Client: What surface does this minibinder cover on its target, a bacterial transcriptional repressor?

Target sequence: MTESRPSTSPSPHVHRTASERLRRDGQRYTTSRRILVELLESADRPLTIPEMLSRRDGIPQSSAYRNLAVLERAGVVDRVLATDEFTRYELAEDLTEHHHHMICTDCGSVADFVMTPAAERRLDDAAAAIAEAAGFRISGHRFDLLGLCGACTERGA

Starting binder, 83 residues: SKYKVKSVDELLELLEELKEEASPKNRHLIKFLLIAAEDAIEGDVQDVIDVFKKLKSKPASKEMKELIEFSKKFVFEYLKENQ

This is the structural model for those sequences.
Amino acid sequence: MTESRPSTSPSPHVHRTASERLRRDGQRYTTSRRILVELLESADRPLTIPEMLSRRDGIPQSSAYRNLAVLERAGVVDRVLATDEFTRYELAEDLTEHHHHMICTDCGSVADFVMTPAAERRLDDAAAAIAEAAGFRISGHRFDLLGLCGACTERGA
Amino acid sequence: SKYKVKSVDELLELLEELKEEASPKNRHLIKFLLIAAEDAIEGDVQDVIDVFKKLKSKPASKEMKELIEFSKKFVFEYLKENQ
């Protein structure tokens, strides 16, 4: 039923959209910002800043914090909330495939998963029924699974 | 100098052109120069210093060292004028 998000190189569309959004916010699509976008698109999960820095030389830590704030404000990246206190980042949902998160309640690790179209339809149908009963207009959803990752399960956490 | 650059935007344009035709090794070095110039535009002085420190330790051809030195001089002059 679940799949890891595929790891692919950023498409020209992602870079074009990022550049356009930054320009609207009065910002340049700098080499550092482009590198961060490439890291996040190629990642198989949302990343913390230390994880991003470990994957690519050439990005100072202070620069990463500032550039991620700029990218977030422009709507190019999103923060991912987990059960630990470390902020994770991924590309904004409309720049990537629709996906969901599995969050380890022990270590805070976050993994992506993509549901089958049939499973997404069942989720959408249930959400629509709830929203209709409440007079609520849906614009989207977040669906996280909370539990233990494989490493924490093996430790007996 | 052999580079005719009058503004930091012209430096960025030159560096992008050189990056497109560069070998993978030289392309990597030019990316550092782009980062430094862009950091300077953002006013991130310590980050600029850190990039040029990293570049000092990297092997480079004579031509690439000349480009690095030209870029360094230009970027630091830009920072002085825009504090």

Consultant: A largely polar patch. The target contributes T31, S32, R33, I35, S62, S63, R66 and N67 from helices, and Q27, R28, T30 and D57 through P60 from loops. All structures and binding effects here are computed, not measured, and may be mistaken.

Client: Each round mutates the parent, the best binder so far. What does I35F/I41M do?

Consultant: Predicted binding is weaker. In the parent, binder I35 rests on target T31 and binder I41 on target R28, both from helix 2. The variant has no reliable placement. These sites may suit compact, branched side chains, but neither mutation is tested alone.

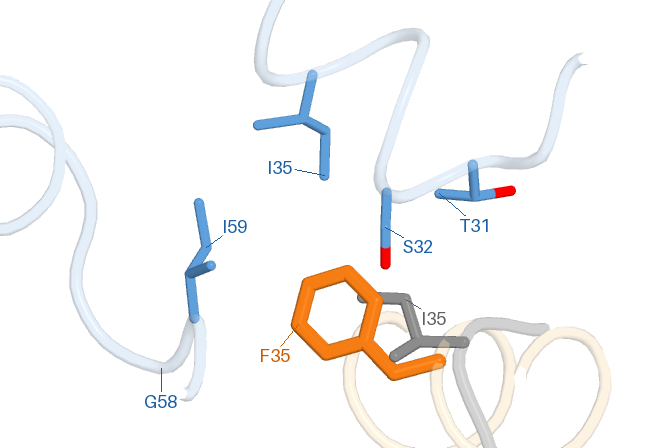
I35F near target T31, S32 and G58, with the old side chain gray, the new one orange and target residues blue. Here and below, any dashes link polar atoms that lie close in one sampled model; some don't hold up in repeat predictions, and the text doesn't count them.

Client: And L12D/E38Y?

Consultant: It weakens predicted binding. Binder L12, in helix 1, only grazes target R28, whereas binder E38 lies against target T30 and hydrogen-bonds to target T31, including its backbone. The new contacts are uncertain, but tyrosine probably cannot reproduce that carboxylate geometry.

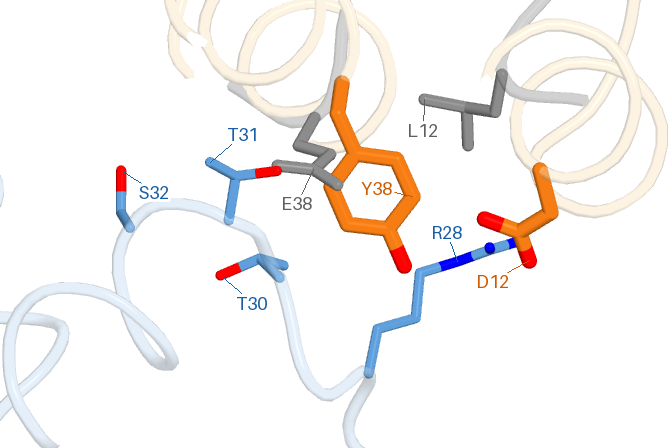
L12D/E38Y overlaid on the parent's pose, beside target R28, T30 and T31.

Client: What about E38Q/I41V?

Consultant: Weaker predicted binding again, with no dependable pose. Glutamine keeps the reach of binder E38 but removes its charge, while valine shortens the side chain touching target R28. Either could be responsible.

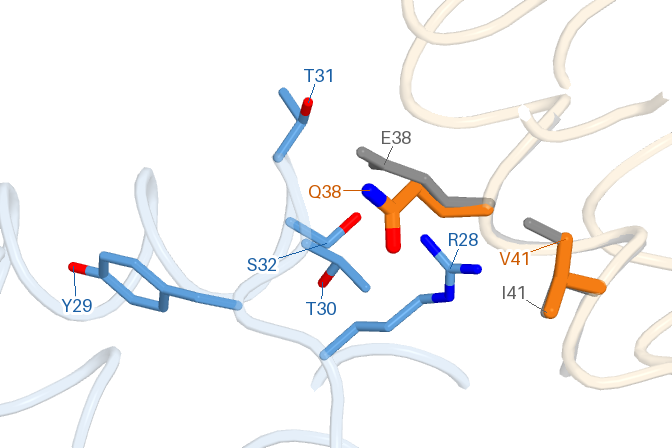
E38Q/I41V overlaid on the parent's pose, near target R28, T30 and T31.

Client: How does I35Y/E38G/D44Y fare?

Consultant: The variant is predicted to bind more weakly, and its position is unclear. Glycine removes the side chain bonding to target T31 and may loosen the helix. Tyrosine cannot replace the salt bridge from binder loop residue D44 to target R66.

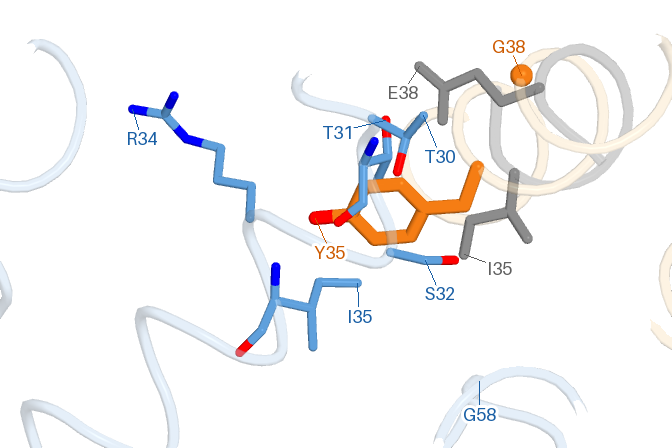
I35Y and E38G overlaid on the parent's pose, near target T30, T31 and G58.

Client: What happens with K31I?

Consultant: Predicted binding is much stronger, and this becomes the parent. Binder K31, in helix 2, only brushes target T31; isoleucine also brushes target I35 and R56. Such light contacts hardly explain the gain. Removing a positive charge near an arginine-rich surface may help.

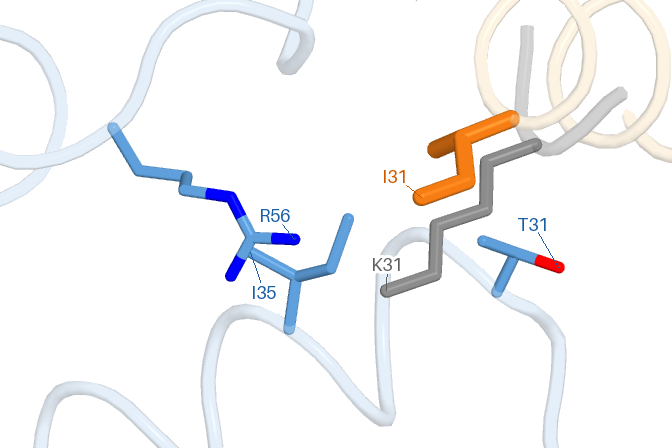
K31I beside target T31, I35 and R56.

Client: And F32N/I35L on that parent?

Consultant: Much weaker predicted binding. In the parent's helix 2, F32 covers target D57 and G58, and binder I35 meets target T31. The variant cannot be placed reliably. Asparagine gives up a broad ring and leucine branches differently, so both could disturb the fit.

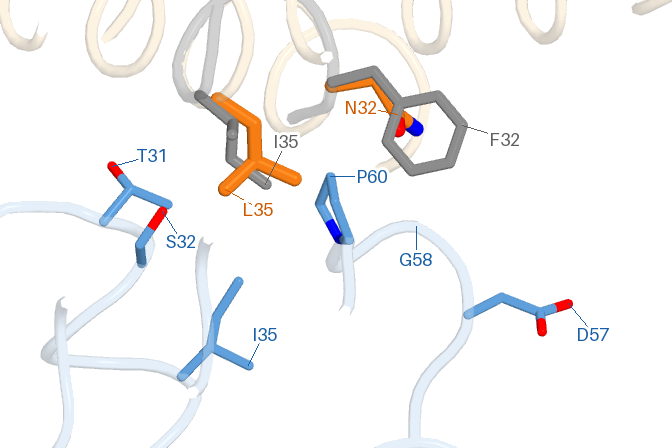
F32N/I35L near target T31, D57 and G58.

Client: What comes of N26D/I31K/E42D?

Consultant: Predicted binding weakens sharply, leaving no trustworthy pose. Binder N26 has no lasting target contact, and E42D shortens the helix 2 side chain that pairs with target R33. I31K also undoes the earlier gain, which might be explanation enough.

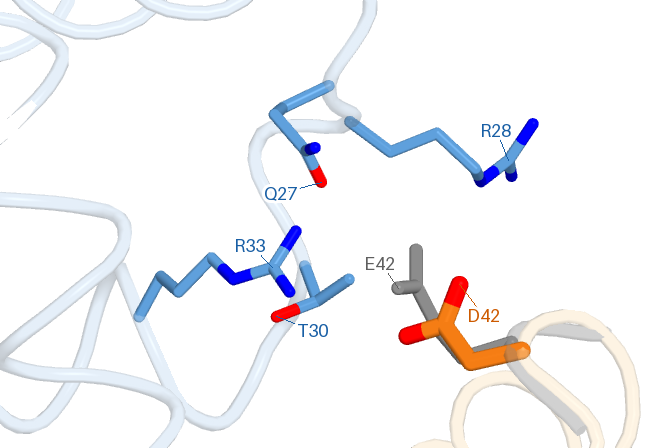
E42D overlaid on the parent's pose, near target Q27, R28 and R33.

Client: How about E38R/K54M?

Consultant: Binding is predicted to be far weaker. Binder K54, in helix 3, only skims target D57, so I suspect E38R more: it puts a long, positive donor where glutamate accepts hydrogen bonds from target T31. Without a clear pose, that remains an inference.

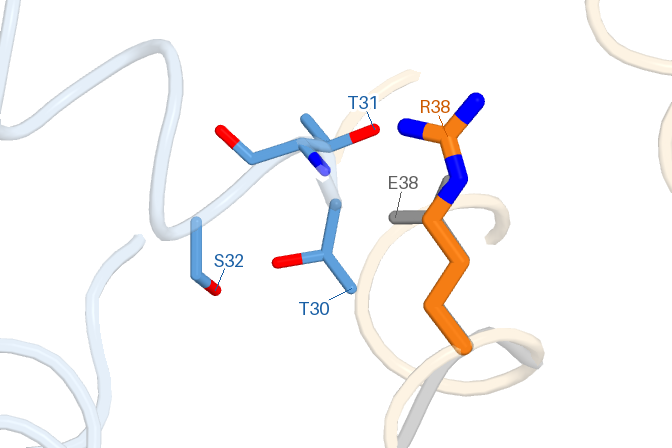
E38R overlaid on the parent's pose, beside target T30, T31 and S32.

Client: And a round with I35L/K58H?

Consultant: Predicted binding is much weaker. Leucine still meets target T31 and adds S32, while binder loop residue 58 trades its salt bridge with target D57 for a hydrogen bond. Elsewhere, binder E42 loses its salt bridge to target R33. New contacts with target S32, P60 and R66 apparently do not compensate.

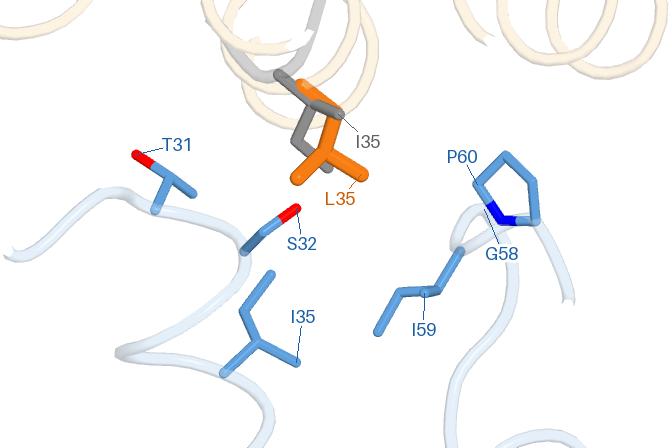
I35L near target T31, S32 and G58.

Client: What does F32Y/D44Q give?

Consultant: Stronger predicted binding, so both mutations carry forward. Binder Y32 stays against target G58 and hydrogen-bonds to target D57. Binder Q44 replaces the salt bridge to target R66 with a hydrogen bond and packing, while binder D39 takes over the charge pairing. The arginine may be better enclosed, though neither mutation can be credited separately.

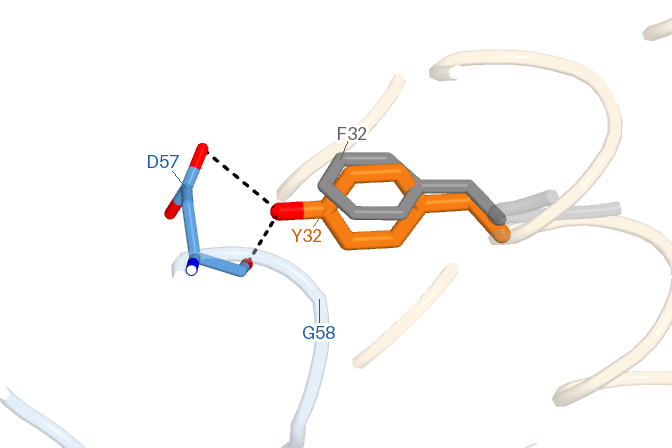
F32Y beside target D57 and G58.

Client: What about Y32H/E42Y/Q44W?

Consultant: This strengthens predicted binding and becomes the parent. Binder H32 lies against target D57 and G58, without tyrosine's hydrogen bond. Binder Y42 exchanges the salt bridge with target R33 for packing on it, and hydrogen-bonds to target Q27, R33 and the R28 backbone. Binder W44 loses glutamine's hydrogen bond but spans target R66 and N67.

Aromatic rings can lie well against arginine, which may explain the gain. Packing also grows around target G58 and P60, although binder D39 loses its salt bridge.

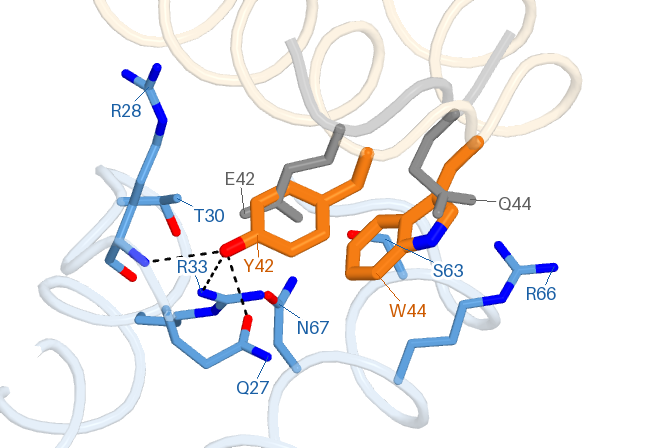
E42Y and Q44W with target Q27, R28, R33, R66 and N67.

Client: What does D9A do?

Consultant: Predicted binding is weaker. Binder D9, in helix 1, forms a salt bridge with target R28, and alanine makes no steady contact. As a lone mutation, this is fairly direct evidence that the charge pair contributes.

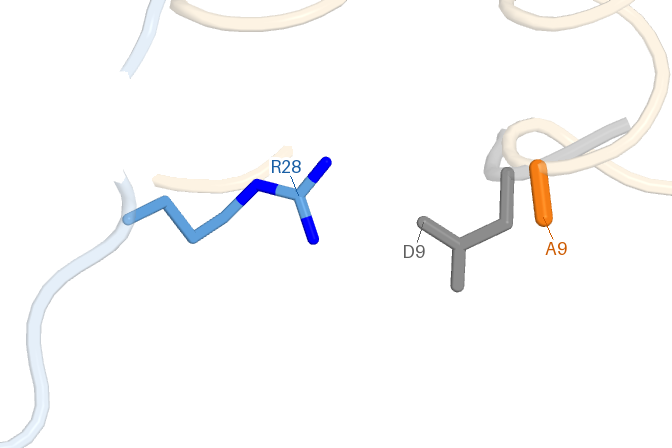
D9A beside target R28.

Client: And L34R/E38D?

Consultant: Far weaker predicted binding results. Binder R34, in helix 2, touches target T31 as leucine does. Binder D38 keeps glutamate's hydrogen bonds and even adds a salt bridge to target R28, so the local contacts don't explain the loss. However, binder I35 and D50 leave target G58 and P60, respectively, suggesting a shifted fit.

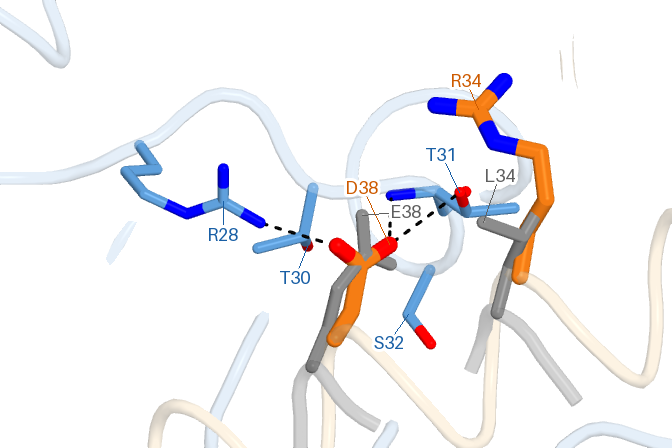
L34R/E38D near target R28, T30 and T31.

Client: How does D9E/H32F/W44D turn out?

Consultant: It makes predicted binding much weaker. Binder E9 loses the salt bridge to target R28 despite keeping its charge, so length probably matters. Binder F32 retains histidine's contacts, but D44 scarcely reaches target R66, which tryptophan covers. Binder I41 also parts from target R28, and binder Y42 from target Q27.

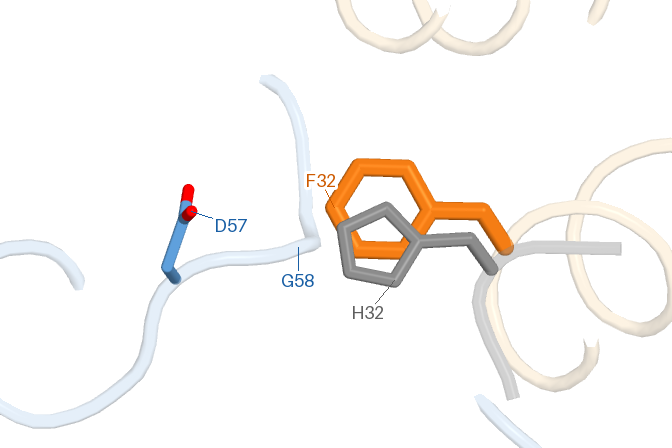
H32F beside target D57 and G58.

Client: What about E38Q/D47Q?

Consultant: Predicted binding is far weaker, with no settled pose. In the parent's helix 3, D47 sits against target P60, hydrogen-bonds to target S62 and the S63 backbone, and pairs with target R66. Like binder E38, it offers a carboxylate to the target's backbone, and neutral amides may be poor substitutes.

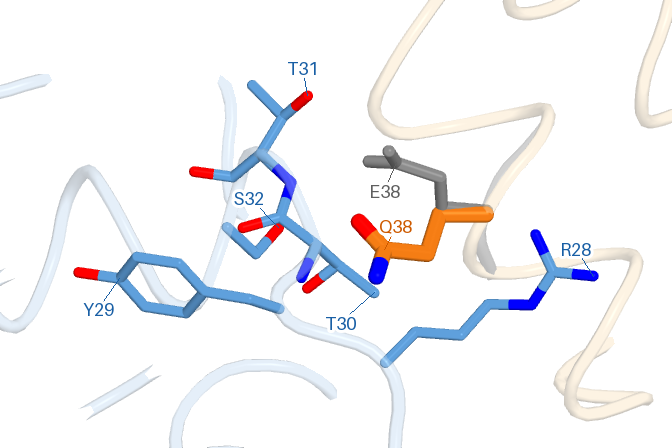
E38Q overlaid on the parent's pose, near target T30, T31 and S32.

Client: And I31L/Y42W/D47Q?

Consultant: Expect much weaker binding; the variant's contacts cannot be assigned. Binder I31 touches the target only lightly, but tryptophan lacks the hydroxyl that probably supports binder Y42's hydrogen bonds. D47Q again removes the charge facing target R66, though its share is unresolved.

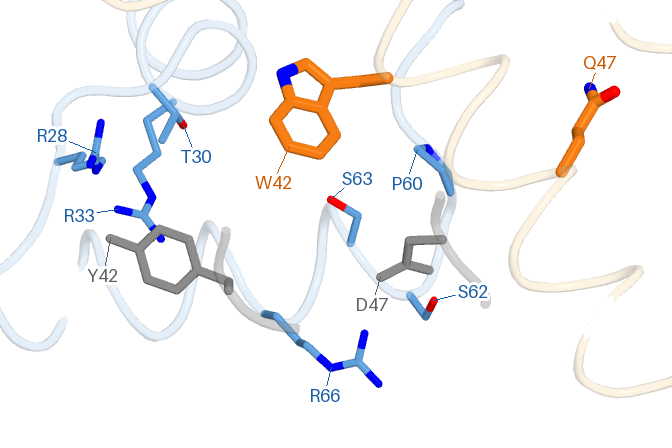
Y42W and D47Q overlaid on the parent's pose, near target R33, S62, S63 and R66.

Client: What happens with I35F/D39I/K54E?

Consultant: Predicted binding weakens greatly, and no convincing pose emerges. Phenylalanine may crowd the place where binder I35 meets target T31 and G58. Isoleucine cannot make binder D39's hydrogen bond to target S63, and K54E puts a negative charge where lysine touches the already negative target D57.

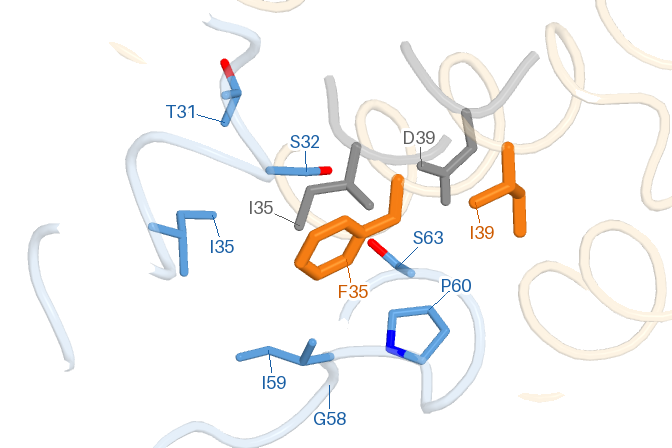
I35F and D39I near target T31, G58 and S63.

Client: Which design is best overall?

Consultant: The one carrying K31I/F32H/E42Y/D44W, with much stronger predicted binding than the start and a confidently modelled interface.

Its sequence: SKYKVKSVDELLELLEELKEEASPKNRHLIIHLLIAAEDAIYGWVQDVIDVFKKLKSKPASKEMKELIEFSKKFVFEYLKENQ

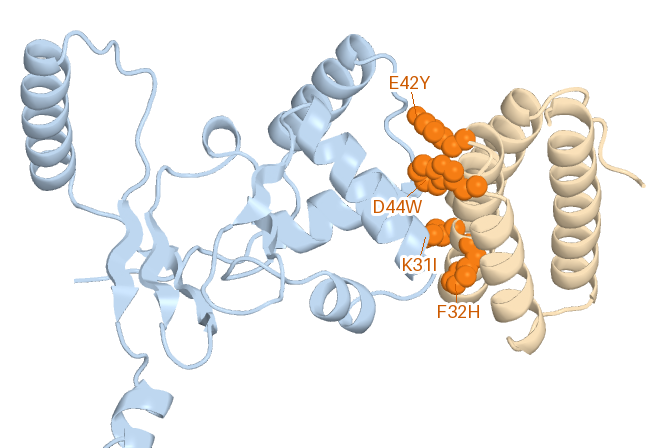
The whole final complex, with the target pale blue, the binder pale orange and side chains that differ from the start as orange spheres.

Client: So what does this target want from a binder?

Consultant: The predictions favor well-placed acids: binder E38 at target T31, binder D47 at target S62, S63 and R66, and binder D9 at target R28. They also favor rings, with binder Y42 against target R33, binder W44 over target R66 and N67, and binder H32 on target D57 and G58. Along binder helix 2, they favor aliphatic I31, L34 and I35 near target T31, and I41 at target R28. Binder K54 and K58 supply positive charge beside target D57.

The predictions argue against lysine at binder position 31 and against removing binder D9, the lessons that single mutations isolate. More tentatively, since these come in combinations, they disfavor replacing binder E38 or D47, reshaping binder I35 or I41, and giving up the binder's ring at 32 or its lysines at 54 and 58.